# Antibody changes against a Nif11 domain-containing protein

The target was a Nif11 domain-containing protein from Dysgonomonas.

Target sequence: MALSNAFAFIKYIQLSNDFRKSCYNCKSKTDLITILACYEIAFTEEEFREAISASLFKCQTENEALKIKQIEWLYNLYPEK

Starting antibody Fv, numbered sequentially along each chain: VH: QVQLQHSGGGLEQPGGSLRISCAASGFPFEDGMGSWVRQAPGKGLQWVSTISMRRGTTHYADSVRGRFTVSRDTSKNMVYLQMNSLRVEDTALYYCVKYTITNFFWGQGTLVTVSS VL: DIQMTQSPATLSVSPGETVTLSCRASQSIPFLLAWYRHKAGQAPMILVSGASDRASGAPARFSGSGYGTEFTLTITSLQSEDFAVYYCLQYRGKPLTFGQGTKVEVK

Computed backbone of the complex, before any changes:
């Protein structure tokens, strides 16, 4: 399930310092998606937007929402190539 | 903190079957791979098989395809290798390997001997 | 298959020296590279994963770097137990593939 992969990515970024650091060390979105595809957690841009939106809807505090928005913002900073 | 405990192994005849297994403790299970890598006497390491813990997708070396089956039990954090139609050239020390994007762990290995 | 090439094949060095080992991948593997050493009769000992993340239990004198296709392992202040064969492997693809090794031996 490709949407479920985007949820998994958001979850692992929050739960694992090692996973977060490794993903943010990727030099491009292409590298990130390639790595995630090798581990069966790759997603499309639309699936990521949907997962971010759903995650924001489920937030119960402003701090939770800020963490999700930070993930979205950092993902969008990656160069395409 | 991460420990990979091997079990199974031993001596078998050509054409016989063995099952080996690997239990992980302390390992985040859902986002990684379980692999089997073997070392025959006097040889380097050879990849045998990989299973995705997330989806159960399997991959095999050509030399074992159709004879070996890798499987997993996510609730018990186990990886298995069922080895059928064993051949003398399958004699090796079999290592369980578990890895994620950032972490890579080796087990201590279990010996499989196939001889008449 | 992704081919892994190590250099040099052999290093002859004295205890206390610093050495750098190299590993090249035939195609990009971003950071999906591990370094291990393998002594006869023992299980492989993981030293570095993710190209640069020192493994738990690996001595602080081991460090890795690299991204894409070119990777290095540096061992500072060599100890007597460090005279061994060192290997890289890639875990981007299946099969997992291994370098042919670099032997670090006493001068």
């Amino acid at each position: 399930m490709a949407l479920s992969n985007a949820f998994a990515f958001i979850k692992y970024i929050q739960l694992s310092n090692d996973f977060r650091k490794s993903c943010y060390n990727c030099k491009s979105k292409t590298d990130l998606i390639t790595i995630l595809a090798c581990y069966e957690i790759a997603f499309t841009e639309e699936e990521f937007r949907e997962a971010i939106s759903a995650s924001l809807f489920k937030c119960q505090t402003e701090n939770e929402a800020l963490k999700i928005k930070q993930i979205e913002w950092l993902y969008n900073l990656y160069p395409e190539k | 903190q991460v420990q990979l405990q091997h079990s199974g192994g031993g001596l078998e005849q050509p054409g016989g079957s063995l099952r080996i297994s690997c239990a992980a403790s302390g390992f985040p299970f859902e986002d990684g791979m379980g692999s089997w890598v073997r070392q025959a006497p006097g040889k380097g390491l050879q990849w045998v098989s990989t299973i995705s813990m997330r989806r159960g997708t399997t991959h095999y070396a050509d030399s074992v395809r159709g004879r070996f089956t890798v499987s997993r039990d996510t609730s018990k954090n186990m990886v298995y290798l069922q080895m059928n139609s064993l051949r003398v050239e399958d004699t090796a020390l079999y290592y369980c390997v578990k890895y994620t994007i950032t972490n890579f762990f080796w087990g201590q290995g279990t010996l499989v001997t196939v001889s008449s | 298959d992704i081919q892994m090439t190590q250099s040099p094949a052999t290093l002859s060095v004295s205890p206390g020296e610093t050495v750098t080992l190299s590993c090249r991948a035939s195609q990009s593997i971003p950071f999906l590279l591990a370094w291990y050493r393998h002594k006869a009769g023992q299980a492989p000992m993981i030293l570095v994963s993710g190209a640069s993340d020192r493994a738990s239990g690996a001595p602080a004198r081991f460090s890795g770097s690299g991204y894409g296709t070119e990777f290095t392992l540096t061992i500072t202040s060599l100890q007597s137990e460090d005279f061994a064969v060192y290997y890289c492997l890639q875990y981007r693809g299946k099969p997992l593939t291994f370098g042919q090794g670099t032997k670090v031996e006493v001068k």

All structures and shifts in binding described here were predicted, and none was measured.

## Alanine in place of heavy Ser52, glycine in place of light Tyr91

This mutant ranked far lower than its parent, the starting design. Heavy Ser52 had hydrogen-bonded to target Glu40, which alanine, lacking a hydroxyl, could only brush. Light Tyr91 had grazed target Tyr39, while glycine grazed target Cys38. The antibody also shifted on the target, and either change could have been responsible.

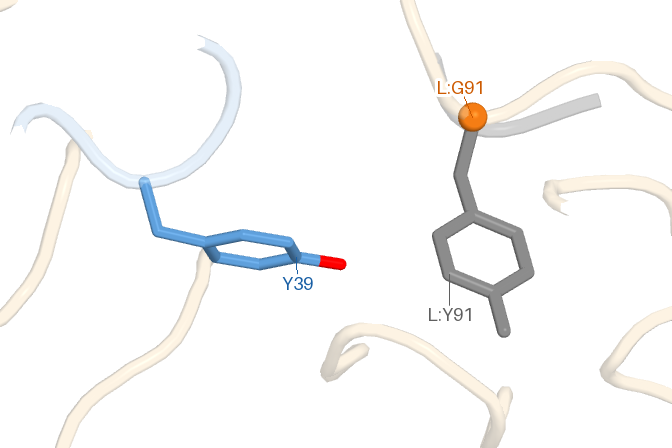
Glycine in place of light Tyr91 near target Tyr39, with the old side chain gray, the new orange and target residues blue. The close-ups each come from a single predicted structure, whose polar contacts are dashed; the text counts only contacts that most of the models share.

## Serine in place of heavy Gly32, valine in place of light Pro30

The pair ranked higher and became the parent. Heavy position 32 made no lasting target contact either way. In the first light loop, valine kept proline's packing against target Asp31 and Ile35 and added Thr34, while light Phe31 reached target Asn25. A closer fit along this helix may have helped, though neither change was tested alone.

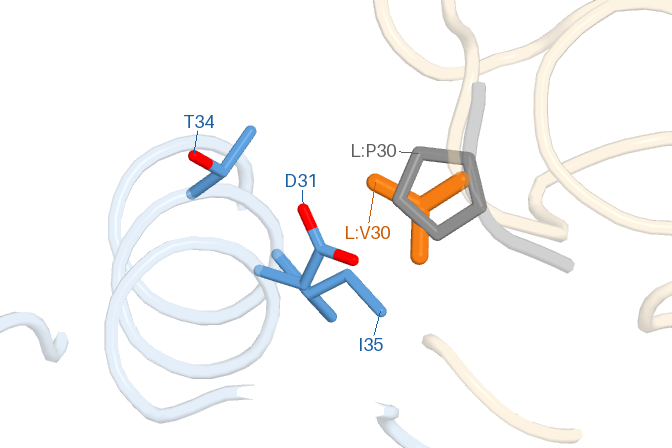
Valine in place of light Pro30, beside target Asp31, Thr34 and Ile35.

## Leucine, methionine, phenylalanine and isoleucine in place of light Val30, Phe31, Leu32 and Tyr91, respectively

Together, these ranked far lower. The parent's light residues 30 to 32 all rested against target Ile35, and light Tyr91 skimmed target Tyr39. The mutant could not be placed reliably, so we had no new contacts to explain the result.

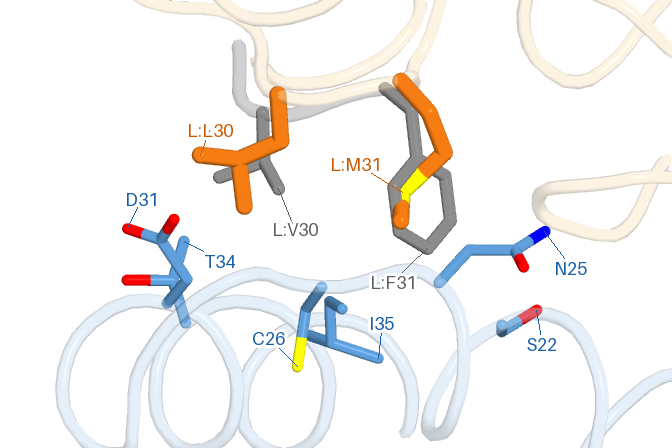
Leucine and methionine in place of light Val30 and Phe31, with target Ser22, Cys26 and Ile35.

## Histidine in place of heavy Arg55, proline in place of light Val30, leucines in place of light Phe31 and Asp53

Here the mutant ranked lower. Histidine stayed against target Glu40, bonding to its backbone, but lost arginine's hydrogen bond to target Asn5. Proline matched valine's contacts. Light Leu31 kept target Ser22 but gave up Asn25, Cys26 and Ile35, plausibly a loss that light Leu53's new contact with target Asp18 could not offset.

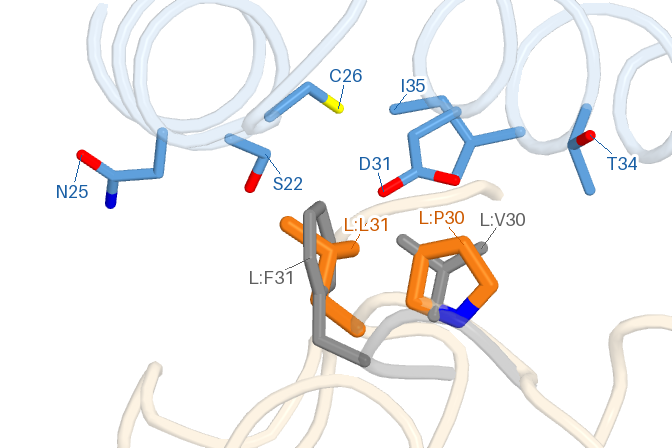
Proline and leucine in place of light Val30 and Phe31, with target Ser22, Asn25, Cys26 and Ile35.

## Glutamate in place of heavy Asp31

This change ranked higher and was carried forward. Like aspartate, glutamate hydrogen-bonded to and lay against target Tyr12, but it also reached target Tyr39. With the charge unchanged, the extra carbon's reach seemed the likely benefit, even as heavy Tyr99 lost its contact with that same tyrosine.

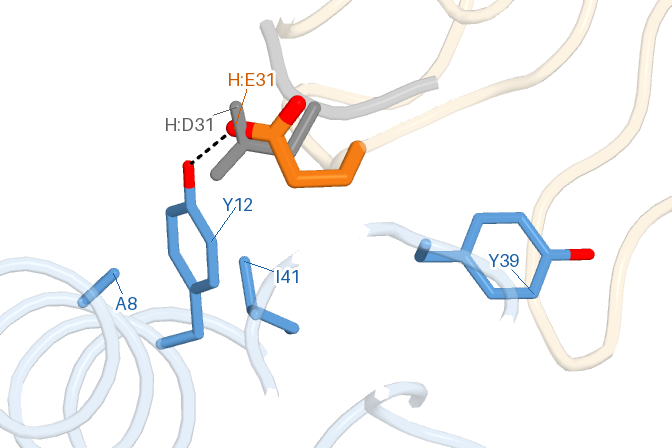
Glutamate in place of heavy Asp31, among target Ala8, Tyr12, Tyr39 and Ile41.

## Tyrosine in place of light Phe31, leucine in place of light Arg92

The mutant ranked about level with the parent, which stayed. Tyrosine added a hydrogen bond to the backbone of target Ser22 but lost Cys26. Leucine kept arginine's contact with target Thr34 and added Cys38. Gains and losses may have cancelled.

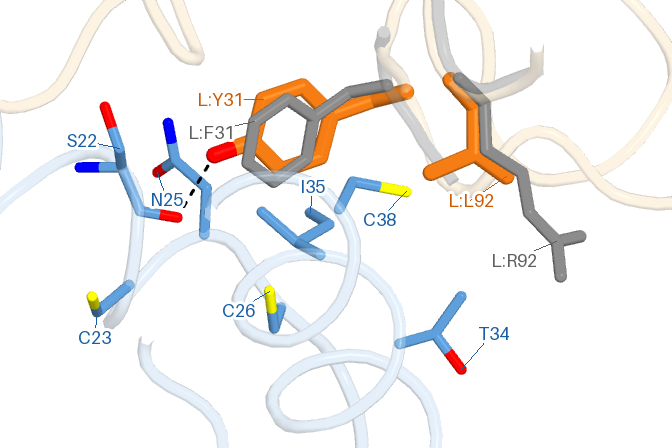
Tyrosine and leucine in place of light Phe31 and Arg92, with target Ser22, Cys26, Thr34 and Cys38.

## Valine in place of heavy Ile101

Valine ranked lower. Isoleucine, in the third heavy loop, had nestled among target Phe19, Ser22, Ile35 and Tyr39. A carbon shorter, valine lost Phe19, although its backbone hydrogen-bonded to Tyr39. It probably filled this largely hydrophobic pocket less well.

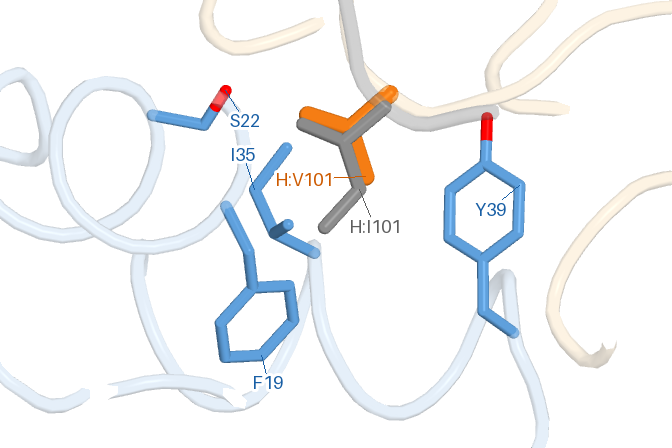
Valine in place of heavy Ile101, with target Phe19, Ser22, Ile35 and Tyr39.

## Valine in place of heavy Ile101, serine in place of light Gly93

This combination also ranked lower. Valine again fell short of target Phe19, and light position 93 had no lasting target contact as glycine or serine. The result resembled that of valine alone.

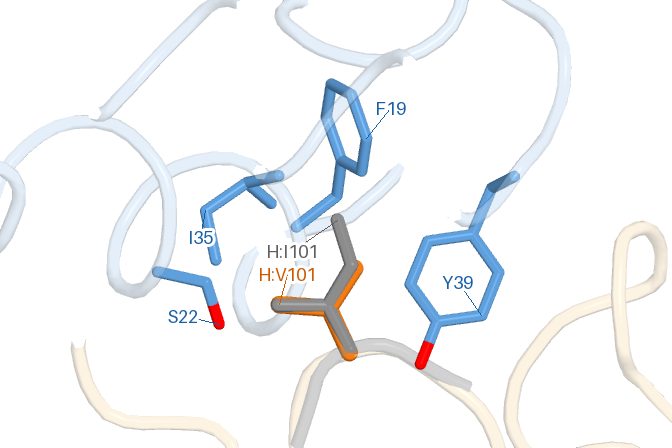
Valine in place of heavy Ile101, amid target Phe19, Ser22, Ile35 and Tyr39.

## Histidine in place of heavy Glu30

The ranking was essentially unchanged, and the parent was kept. Glutamate had hydrogen-bonded to target Ser16, whereas histidine found no stable partner. That bond apparently contributed little, as often happens when water can substitute.

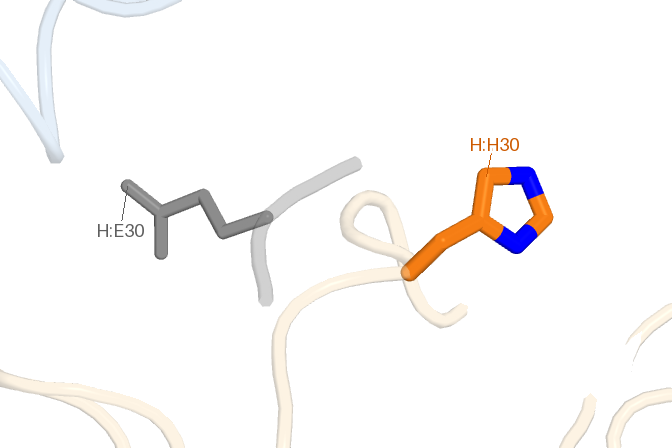
Histidine in place of heavy Glu30, with the old binder laid onto the new pose and no target residue near enough to draw.

## Asparagine in place of heavy Ile101

Asparagine ranked lower. It hydrogen-bonded to target Ser22 and Tyr39 and still touched Ile35, but lost isoleucine's contact with Phe19. Burying an amide means stripping away its water, and the new bonds presumably did not repay that cost and the lost packing.

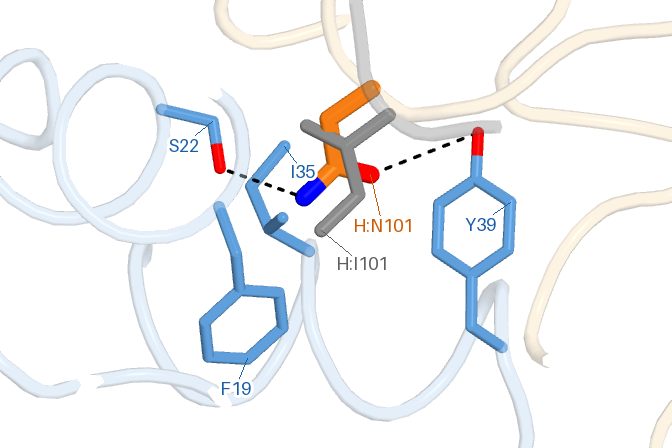
Asparagine in place of heavy Ile101, with target Phe19, Ser22, Ile35 and Tyr39.

## Methionine in place of heavy Thr100, threonine in place of light Phe31

These changes ranked lower. Methionine traded a backbone hydrogen bond to target Tyr39 for packing against Phe19 and Tyr39. Threonine kept none of the light-chain ring's contacts with target Ser22, Asn25, Cys26 and Ile35. Uncovering that patch was the likelier cause, though it was not isolated.

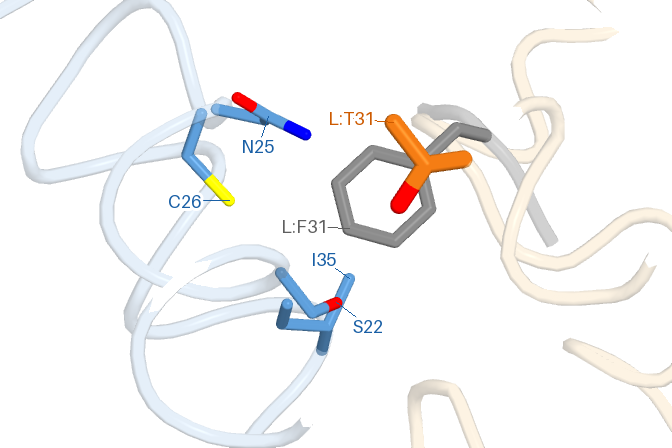
Threonine in place of light Phe31, with target Ser22, Asn25, Cys26 and Ile35.

## Valine in place of heavy Ile101, serine in place of heavy Thr102

This mutant ranked about the same, leaving the parent in place. Serine gave up threonine's hydrogen bond to target Ser22 and only skimmed Asp18 and Ser22. Yet valine now kept all of isoleucine's partners, including target Phe19. Since valine alone had ranked lower, the smaller neighbour may have let it settle deeper.

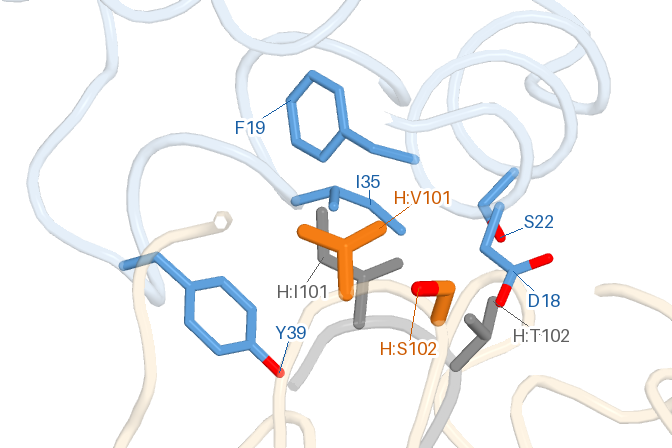
Valine and serine in place of heavy Ile101 and Thr102, with target Asp18, Phe19, Ser22 and Tyr39.

## Valine in place of heavy Thr100, threonine in place of heavy Ile101

The pair ranked far lower. Valine touched target Tyr39 but lacked the earlier backbone bond to it. The new threonine hydrogen-bonded to target Ser22 and kept Phe19 and Tyr39, but lost Ile35. Heavy Met33 also left target Tyr39. A small polar residue in the pocket may have hurt, though both changes could have contributed.

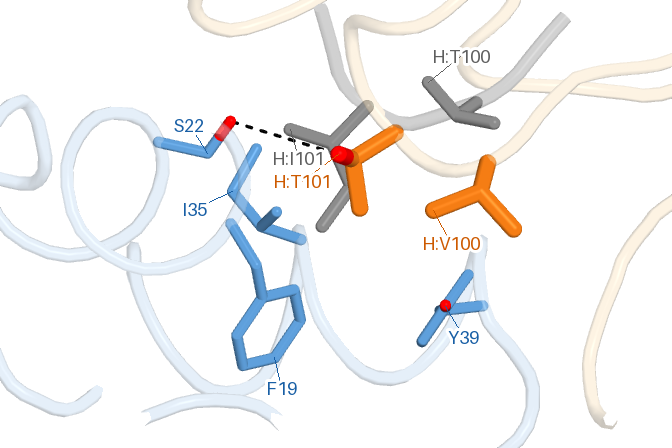
Valine and threonine in place of heavy Thr100 and Ile101, with target Phe19, Ser22, Ile35 and Tyr39.

## Valine, leucine, tyrosine and serine in place of heavy Ser32, heavy Ile101, light Val30 and light Arg92, respectively

This set ranked lower. Heavy position 32 lost a faint touch on target Tyr39, while leucine retained isoleucine's partners. Tyrosine covered target Asp31, Thr34 and Ile35, but serine lost arginine's contact with Thr34, and light Tyr67 stopped packing against target Asp31. The contacts singled out no clear cause.

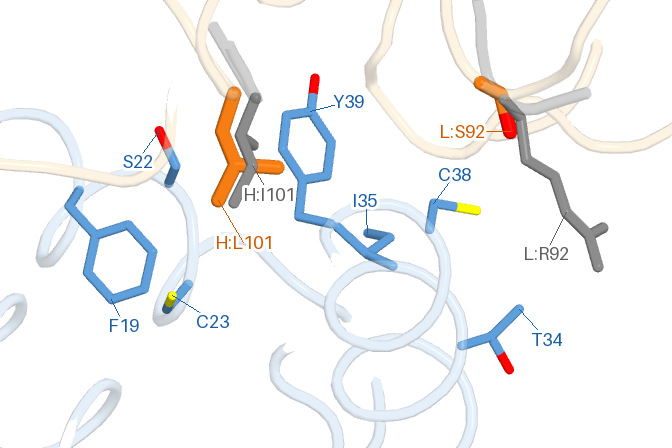
Leucine in place of heavy Ile101 and serine in place of light Arg92, with target Phe19, Thr34, Ile35 and Tyr39.

## Leucine, methionine and serine in place of heavy Glu31, Ile101 and Thr102, respectively, and serine in place of light Lys94

The mutant ranked higher and became the parent, with all its changes retained. Leucine gave up glutamate's hydrogen bond to target Tyr12 and contact with Tyr39, packing instead against Tyr12, Phe19 and Ile41. Heavy Glu30 now bonded to target Tyr12. Long, flexible methionine kept isoleucine's partners and reached target Leu36.

Heavy Ser102 again lost the bond to target Ser22, and light Ser94 dropped a glancing contact with target Cys38. Fuller hydrophobic packing was a plausible explanation, but no single change could be credited.

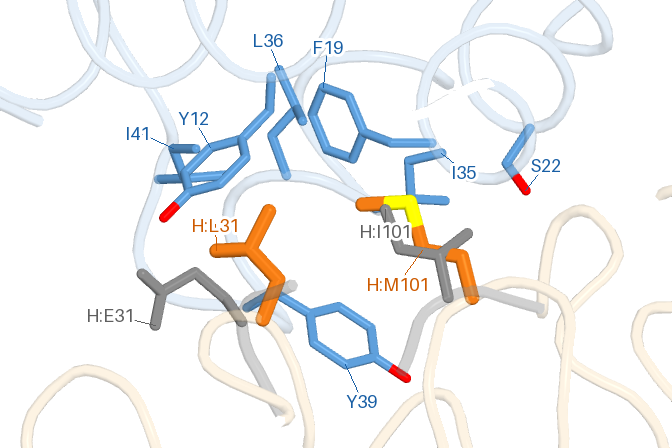
Leucine and methionine in place of heavy Glu31 and Ile101, with target Tyr12, Phe19, Leu36 and Ile41.

## Lysine in place of light Arg92

Lysine ranked about even with the parent and was not adopted. Arginine had rested on target Thr34, while lysine, also positively charged, only grazed Thr34 and Cys38. Close packing here seemed to matter little.

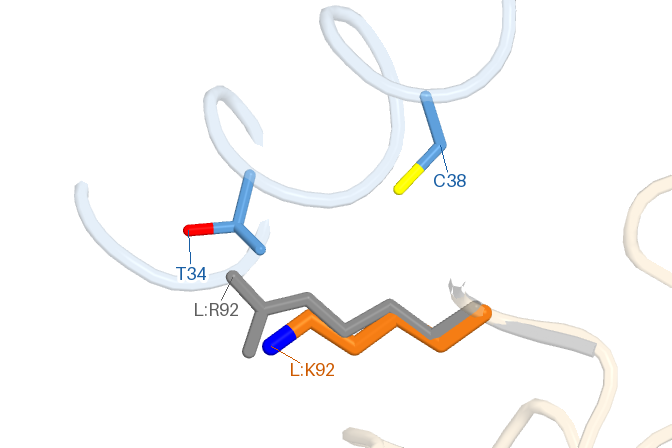
Lysine in place of light Arg92, near target Thr34 and Cys38.

## Aspartate in place of heavy Glu30, tryptophan in place of heavy Met101

This mutant ranked lower. The shorter aspartate lost the hydrogen bond to target Tyr12. Tryptophan kept methionine's partners and bonded to the backbone of target Ile35. However, heavy Asn103 lost target Asp18, light Phe31 lost target Cys26, and light Leu32 lost target Ile35. The bulky ring may have pushed these residues away, although aspartate could have shared the blame.

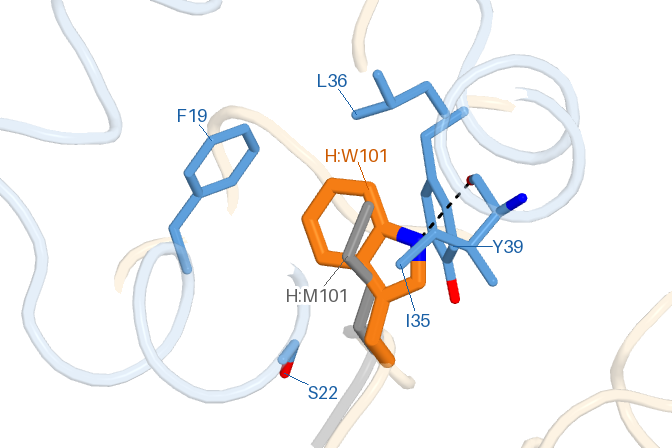
Tryptophan in place of heavy Met101, with target Phe19, Ser22, Ile35, Leu36 and Tyr39.

## The final design

The best design carried heavy Leu31, Ser32, Met101 and Ser102 with light Val30 and Ser94. It ranked far higher than the start, and its interface was predicted with confidence.

Final sequence: VH: QVQLQHSGGGLEQPGGSLRISCAASGFPFELSMGSWVRQAPGKGLQWVSTISMRRGTTHYADSVRGRFTVSRDTSKNMVYLQMNSLRVEDTALYYCVKYTMSNFFWGQGTLVTVSS VL: DIQMTQSPATLSVSPGETVTLSCRASQSIVFLLAWYRHKAGQAPMILVSGASDRASGAPARFSGSGYGTEFTLTITSLQSEDFAVYYCLQYRGSPLTFGQGTKVEVK

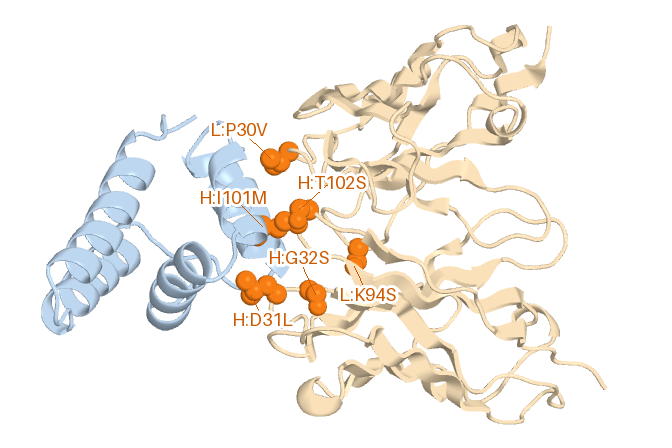
The final complex, with the target pale blue, the binder pale orange and side chains that differ from the start as orange spheres.

## What this target wants from a binder

The predictions favored filling the pocket formed by target Phe19, Ile35, Leu36 and Tyr39 with a long hydrophobic side chain at heavy 101: isoleucine, or methionine with serine beside it. At heavy 31, reach beyond target Tyr12 appeared useful, whether from glutamate or leucine.

On the light chain, they favored an aromatic ring at 31 and compact hydrophobic neighbours, Val30 and Leu32, around target Ile35. Framework light Tyr67, never varied, hydrogen-bonded to target Asp31 and the Lys27 backbone. The best design also kept heavy Ser52, Arg54, Arg55 and Thr57 as polar partners for target Glu40 and Asn5.

The predictions argued against polar or very bulky residues at heavy 101, losing the ring at light 31, and stripping hydrogen bonds from the second heavy loop, though much of that evidence came from combined changes. An added hydrogen bond did not appear to make up for lost hydrophobic packing.